# Tuning a nanobody against a DUF427 protein

The target is a DUF427 domain-containing protein from Pseudomonadota. Its site combines strands rich in aromatic residues with neighbouring loops.

Target sequence: MTRTRPPGSDHPISIVPAPNPVEVRLGETIVADSTAAKRLKEQGYPPRDYIPREDVRMDLMEPTETRTFCPFKGDATYYAVVTPEDRREDVAWSYEDPPEWMADIKGHLCFYDERLDG

Starting nanobody: EVQLVESGGGLVQPGGSLTLSCAASGFTFSPDYMAWYRQAPGKKRELVAYILTSGTTSYMKSVKGRFTISRDNAKNSVYLQMNSLRAEDTAVYYCAAFIKLVQRQYWGQGTLVTVSS

The two are predicted to dock like this:
């Protein structure tokens, strides 16, 4: 299987600058804080903010063994967030080698809001 | 609980045909795509074919023209028609479903296909 755009697909995805700063927390710890996040919009889905890797506390992020594949975005790598007090599995994903039409989110991290609450 | 259950694997002669089925249950959201993967002994799991809710399909090069993936969106079921089977197609075949809304991929338990004289 090649990891290419599905034949005949005109799946509408747009990527724009996020309109507001994006902050991600685990408790009192700021995990990410960015004014340069990319907002990915897909018809029929809530928008997703992809945060540049340099704006993420990558020292707190551990890759996990979870992998997924999206025909439009490629293979996703997943991360746990780890502090001395807490570990939350698979709270973020990243497309490290996306297809060319998704290059704007290459290496960016997107977080599950619900996995970091509380 | 999300479950994917494969069926239809077995022993078949080279040049023969086999149909794999995957029944899905427990989904709150409809899968954006469903797929068949396979893993031969000592090899990495590889994507064989996928199909979107739209019916758009894609196939790995070595199976294109021999395998046909199809789905029944109402049942969240996916099928793989395998024709002109070769020894190289011997593997455990896995059904997978991806739900974009929650960014999750779910897997079945696998079904063994053996192509041998």

All structures and outcomes here are computed predictions about the interface, not measurements. Numbering runs sequentially along each chain, without an antibody scheme. Mutations are always in the binder, and each variant is made from, and compared with, the best design so far.

## CDR2 and the neighbouring loops

What does Leu52Ile, in CDR2, do?

Result: The modelled interaction gets weaker. Leu52 only grazes target Pro71 and Phe72, yet the variant has no reliable placement on the target. Branching nearer the backbone may suit the loop poorly, but such light contacts explain little.

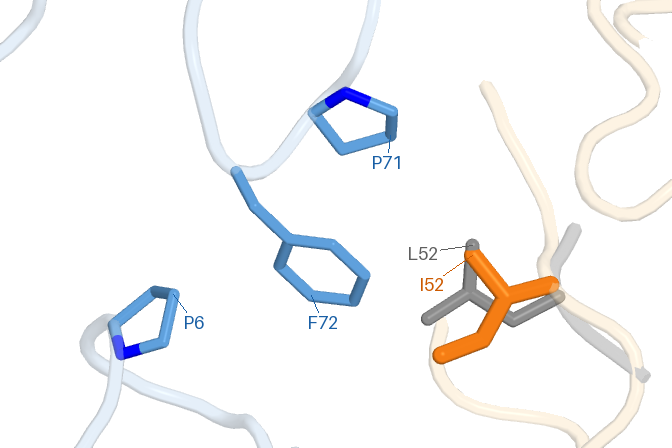
Leu52Ile near target Pro71 and Phe72, with the old side chain gray, the new one orange and target residues blue. Each close-up shows one of several predicted models, with close polar atoms joined by dashes; the text goes by what most predictions agree on, which may be fewer bonds.

How does Ser58Ile in CDR2 fare with Val102Tyr in CDR3?

Result: The pair weakens the modelled interaction. Ser58 has no lasting contact, while Val102 hydrogen-bonds through its backbone to target Tyr112. Bulky tyrosine might disturb that bond, though the new arrangement is uncertain and either mutation could be responsible.

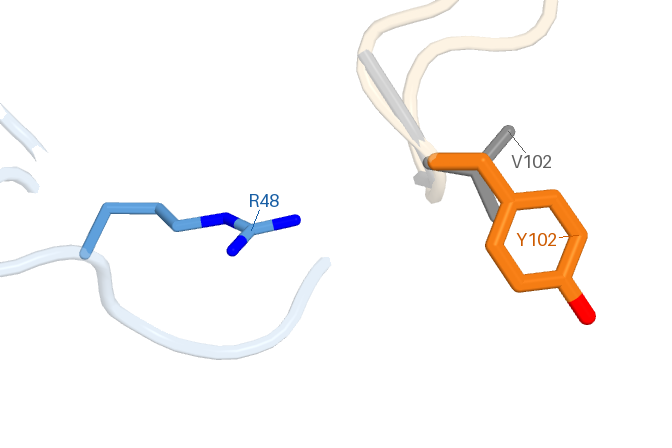
Val102Tyr beside target Arg48.

What about Phe29Tyr in CDR1 together with Ser58Tyr?

Result: The modelled interaction gets stronger, and both mutations are carried forward. Neither position touches the target steadily before or after, so the contacts leave the gain unexplained.

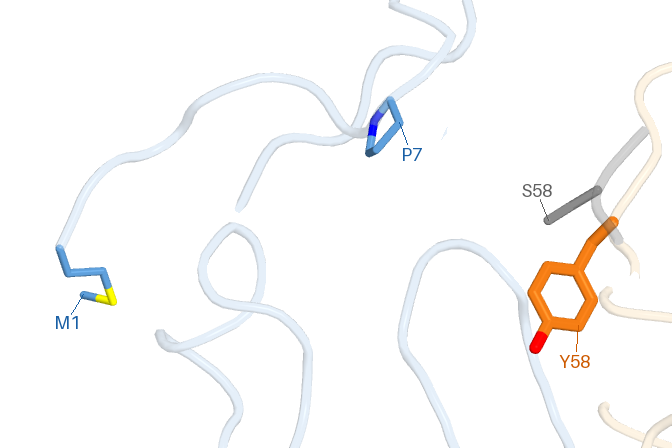
Ser58Tyr with target Met1 and Pro7.

## The binder's aromatic face and Lys100

What follows from Phe98Tyr and Lys100His, both in CDR3?

Result: The modelled interaction becomes much weaker. Phe98 rests against target Thr68, while Lys100 forms a salt bridge with target Glu42, hydrogen-bonds to His11 and lies along Tyr45. The variant cannot be placed dependably. Histidine, shorter and mostly neutral, probably loses the salt bridge, although the added hydroxyl at 98 may also matter.

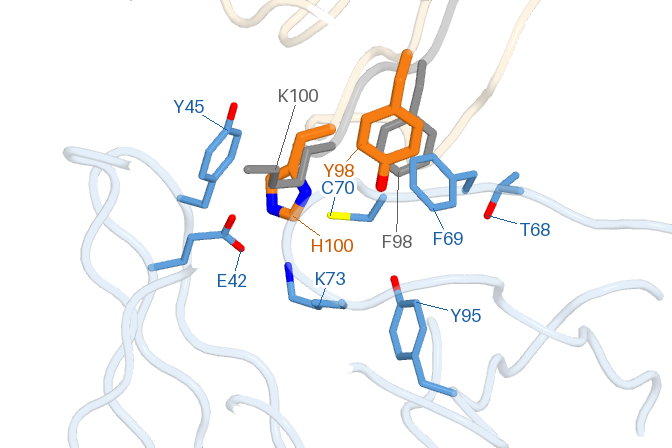
Lys100His and Phe98Tyr near target Glu42, Tyr45 and Thr68.

How do Tyr33Asp in CDR1, Tyr50Val in CDR2 and Lys100Tyr work together?

Result: They weaken the modelled interaction greatly, leaving no convincing complex. Binder Tyr33 and Tyr50 both cover target Phe69 and Pro71, and Tyr33 hydrogen-bonds to the Phe69 backbone. Smaller residues would likely uncover this nonpolar patch, while tyrosine at 100 offers Glu42 no charge.

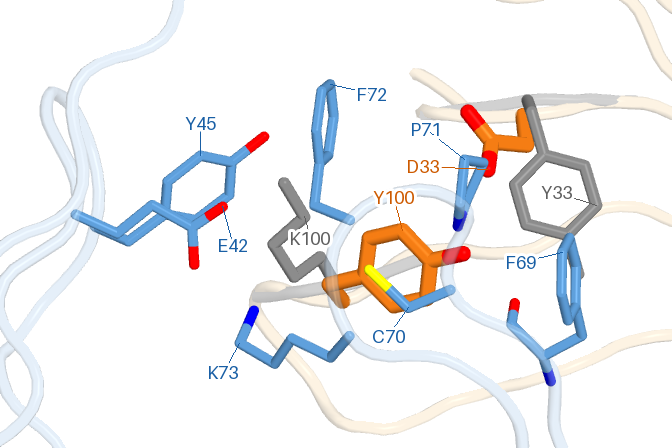
Lys100Tyr and Tyr33Asp overlaid on the earlier pose, near target Glu42, Phe69 and Pro71.

And Tyr33Val with Tyr50Asp and Val102Phe?

Result: Again the modelled interaction is far weaker, with no settled placement. Val102 only brushes target Arg48 and Tyr112 in the best design so far. Removing both rings from target Phe69 and Pro71 is a plausible cause, but the larger residue at 102 may contribute.

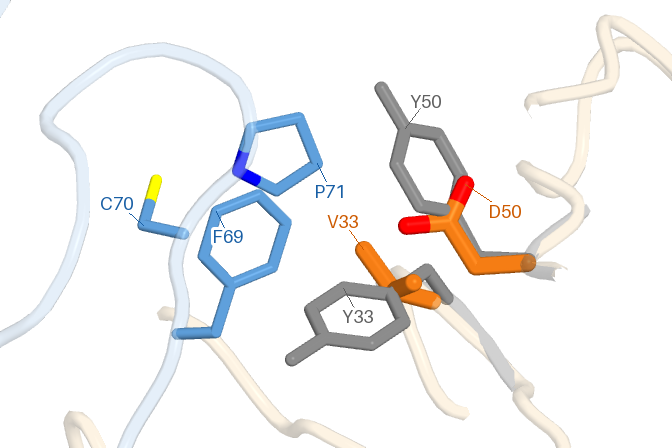
Tyr33Val and Tyr50Asp overlaid on the earlier pose, by target Phe69, Cys70 and Pro71.

## The target pocket around binder position 103

What happens with Gln103Gly, in CDR3?

Result: The modelled interaction weakens sharply. Gln103 nestles against target Tyr78, Trp93 and Tyr112, hydrogen-bonding to Tyr78 and Tyr95 by its side chain and to Tyr112 by its backbone. Glycine removes that side chain and adds flexibility, which may explain why no clear binding geometry emerges.

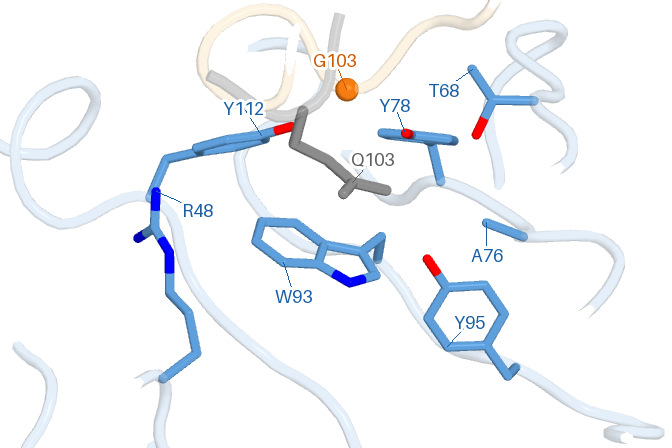
Gln103Gly among target Tyr78, Trp93, Tyr95 and Tyr112.

How does CDR3 respond to Gln103Trp and Gln105Met?

Result: A much weaker modelled interaction follows, and the binder's position is uncertain. Gln105 touches target Thr68 and hydrogen-bonds to the Phe69 backbone, a bond that methionine's side chain is ill equipped to keep. Tryptophan at 103 offers aromatic surface but probably cannot reproduce glutamine's bonds.

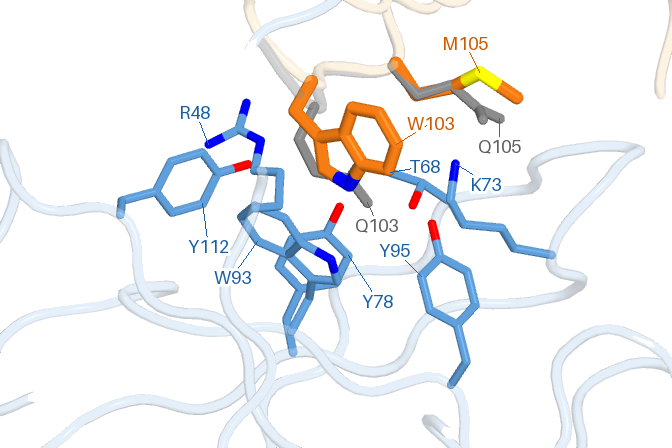
Gln103Trp and Gln105Met overlaid on the earlier pose, near target Thr68, Tyr78 and Trp93.

What do Tyr33Ile, Leu101Val and Gln103Val, all branched replacements, produce?

Result: The modelled interaction is greatly weakened, with no trustworthy arrangement. Leu101, in CDR3, leans on target Tyr45 and Pro46 while its backbone bonds to Arg48. Valine may not reach as far, and the other two mutations remove hydrogen-bonding groups.

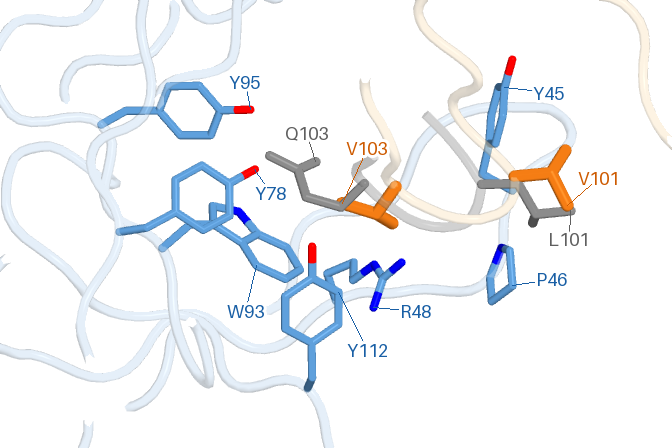
Gln103Val and Leu101Val overlaid on the earlier pose, near target Tyr45, Pro46 and Tyr78.

What if CDR3 takes Gln103Ile and Gln105Leu?

Result: The modelled interaction gets far weaker, and the placement is unresolved. These side chains roughly match glutamine in size but cannot bond to target Tyr78, Tyr95 or the Phe69 backbone. Nonpolar bulk seems insufficient at one or both positions.

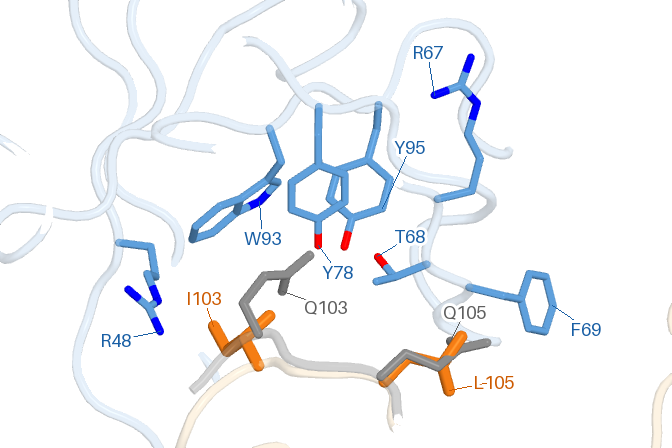
Gln103Ile and Gln105Leu overlaid on the earlier pose, near target Phe69, Tyr78 and Tyr95.

## The target's N-terminus and Thr68 strand

What comes of Thr56Glu in CDR2, combined with Phe98Met and Val102Ile?

Result: The modelled interaction strengthens, and all three are carried forward. Where Thr56 has no steady partner, Glu56 forms a salt bridge with target Arg5. Met98 keeps the Thr68 contact, and the Ile102 backbone bonds to target Tyr112. Binder Leu47 and Tyr50 also gain contacts with target Arg3, as does binder Tyr58 with Met1. Engaging the N-terminus plausibly helps, though no single mutation can be credited.

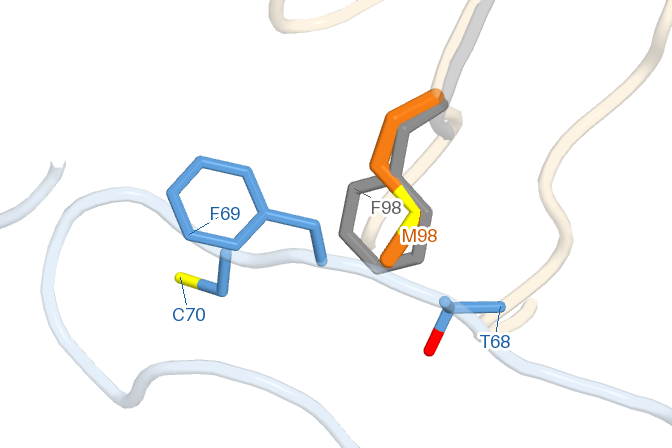
Phe98Met beside target Thr68, Phe69 and Cys70.

How do Glu56Ser, Lys100Pro and Ile102Val compare?

Result: They leave the modelled interaction much weaker, without a dependable fit. The charges that pair with target Arg5 and Glu42 both disappear. Proline may also bend CDR3, disturbing the backbone bond from position 102 to target Tyr112.

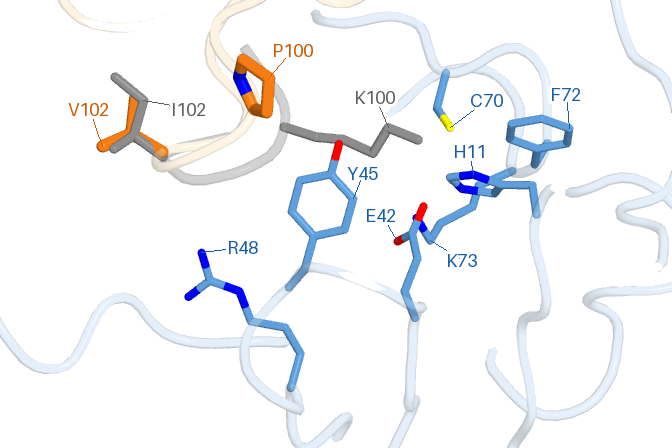
Lys100Pro and Ile102Val overlaid on the earlier pose, near target His11, Glu42 and Arg48.

What is the effect of Tyr33Gly, Glu56Asp and Tyr58Gln?

Result: The modelled interaction weakens steeply, and no firm placement emerges. Glycine gives up the ring against target Phe69 and Pro71, while glutamine replaces the ring now lying along target Met1, Thr2 and Arg3. Aspartate keeps its charge but may fall short of Arg5. These effects cannot be separated.

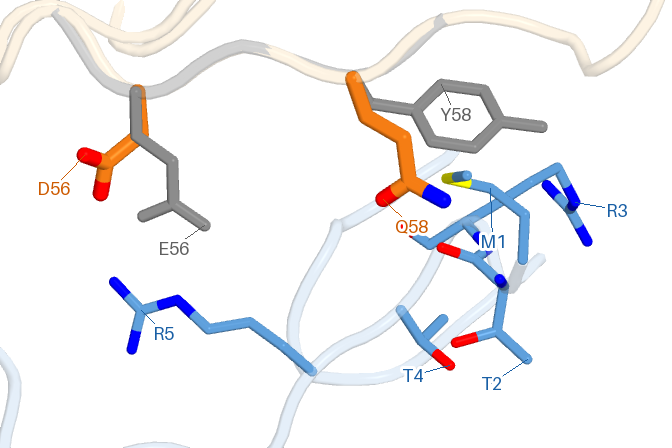
Tyr58Gln and Glu56Asp overlaid on the earlier pose, along target Met1 through Arg5.

Where do Tyr33Phe, Met98Lys and Gln103Trp lead?

Result: To a far weaker modelled interaction and an ill-defined complex. Phenylalanine lacks the hydroxyl that bonds to the target's Phe69 backbone, lysine brings charge to the packing against Thr68, and tryptophan may crowd the pocket. Any of these could contribute.

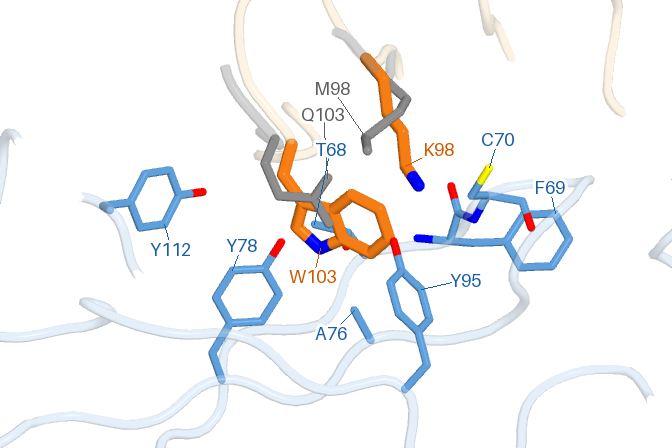
Gln103Trp and Met98Lys overlaid on the earlier pose, near target Thr68, Tyr78 and Tyr95.

What does Met98Phe do alone?

Result: The modelled interaction gets much stronger, and Phe98 is kept. Both residues touch target Thr68, so no new partner explains the gain; a rigid ring may simply fit better. The earlier triple mutation therefore probably owes its advantage to Glu56, Ile102 or both.

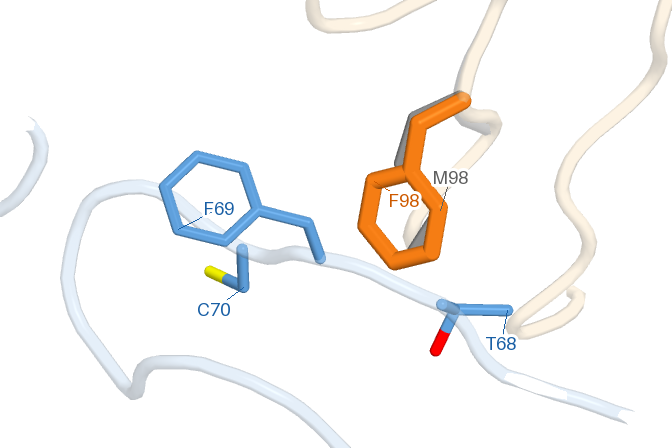
Met98Phe beside target Thr68, Phe69 and Cys70.

## CDR1 beside target Tyr45

How does Asp32Lys, in CDR1, fare with Tyr50Val?

Result: The modelled interaction turns much weaker. Asp32 hydrogen-bonds to target Tyr45, which lysine only skims. Val50 still meets target Phe69 but loses tyrosine's contacts with Arg3 and Pro71. The binder shifts: its Tyr37 reaches target Arg67, its Tyr33 trades Pro71 for Thr68, its Leu47 leaves Arg3, and its Lys100 loses the His11 bond. The new contacts apparently do not compensate.

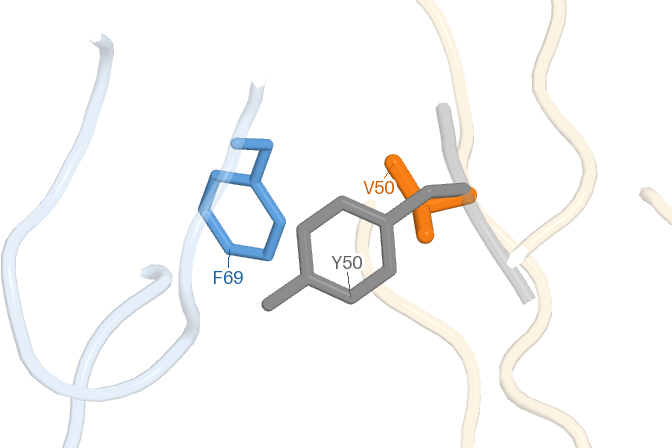
Tyr50Val beside target Phe69, with the old binder overlaid on the new pose.

What about Asp32Ile by itself?

Result: The modelled interaction gets weaker. Isoleucine cannot form the side-chain hydrogen bond to target Tyr45 and finds no steady partner, while binder Gln103 loses a bond to target Thr68. Added packing of binder Glu56 against Arg5 and binder Phe98 against Cys70 seems not to offset these losses.

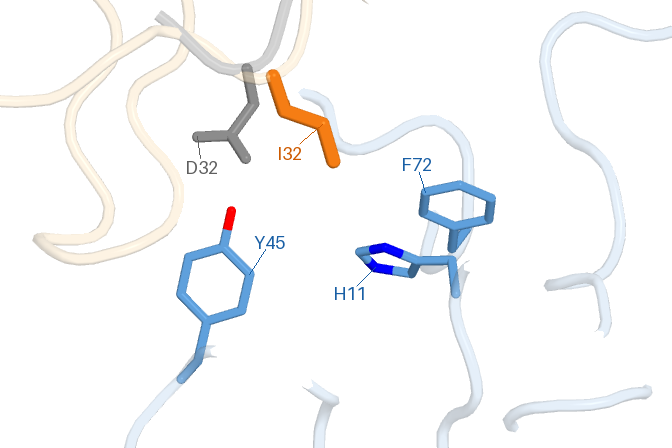
Asp32Ile near target His11, Tyr45 and Phe72.

## The whole interface

The best design overall is the Met98Phe variant. It differs from the start by Phe29Tyr, Thr56Glu, Ser58Tyr and Val102Ile, with a far stronger modelled interaction and a confidently predicted interface.

Final sequence: EVQLVESGGGLVQPGGSLTLSCAASGFTYSPDYMAWYRQAPGKKRELVAYILTSGETYYMKSVKGRFTISRDNAKNSVYLQMNSLRAEDTAVYYCAAFIKLIQRQYWGQGTLVTVSS

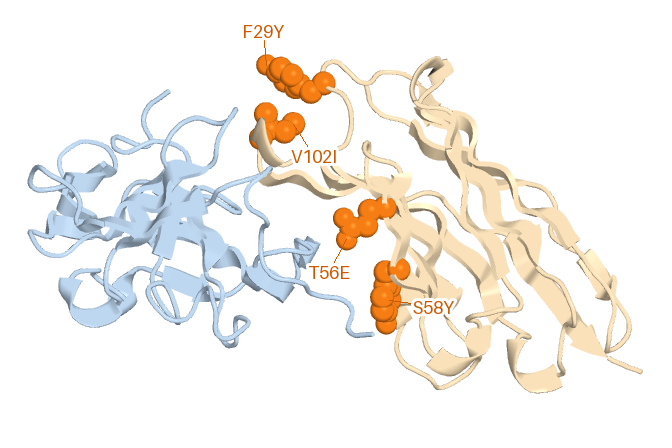
The final complex, with the target pale blue, the binder pale orange and side chains that differ from the start as orange spheres.

In the binder's CDR3, the predictions favor glutamine at 103, hydrogen-bonding within the target's aromatic pocket, and phenylalanine at 98 against target Thr68. In CDR1, they favor aspartate at 32 as a partner for target Tyr45. Single mutations support each of these choices, as they do leucine over isoleucine at 52.

Combined mutations suggest, less firmly, keeping tyrosines at 33 and 50 over target Phe69 and Pro71, leucine at 101 against Tyr45 and Pro46, and glutamine at 105 for the Phe69 backbone. They also favor complementary charges, with lysine at 100 facing target Glu42 and glutamate at 56 facing Arg5, plus tyrosine at 58 along the target's N-terminus. Position 102 bonds through its backbone and accommodates valine or isoleucine, whereas both variants with a ring there fare worse.

The changes to avoid, on these predictions, are shrinking the aromatic face, removing the paired charges and replacing hydrogen-bonding side chains with nonpolar bulk.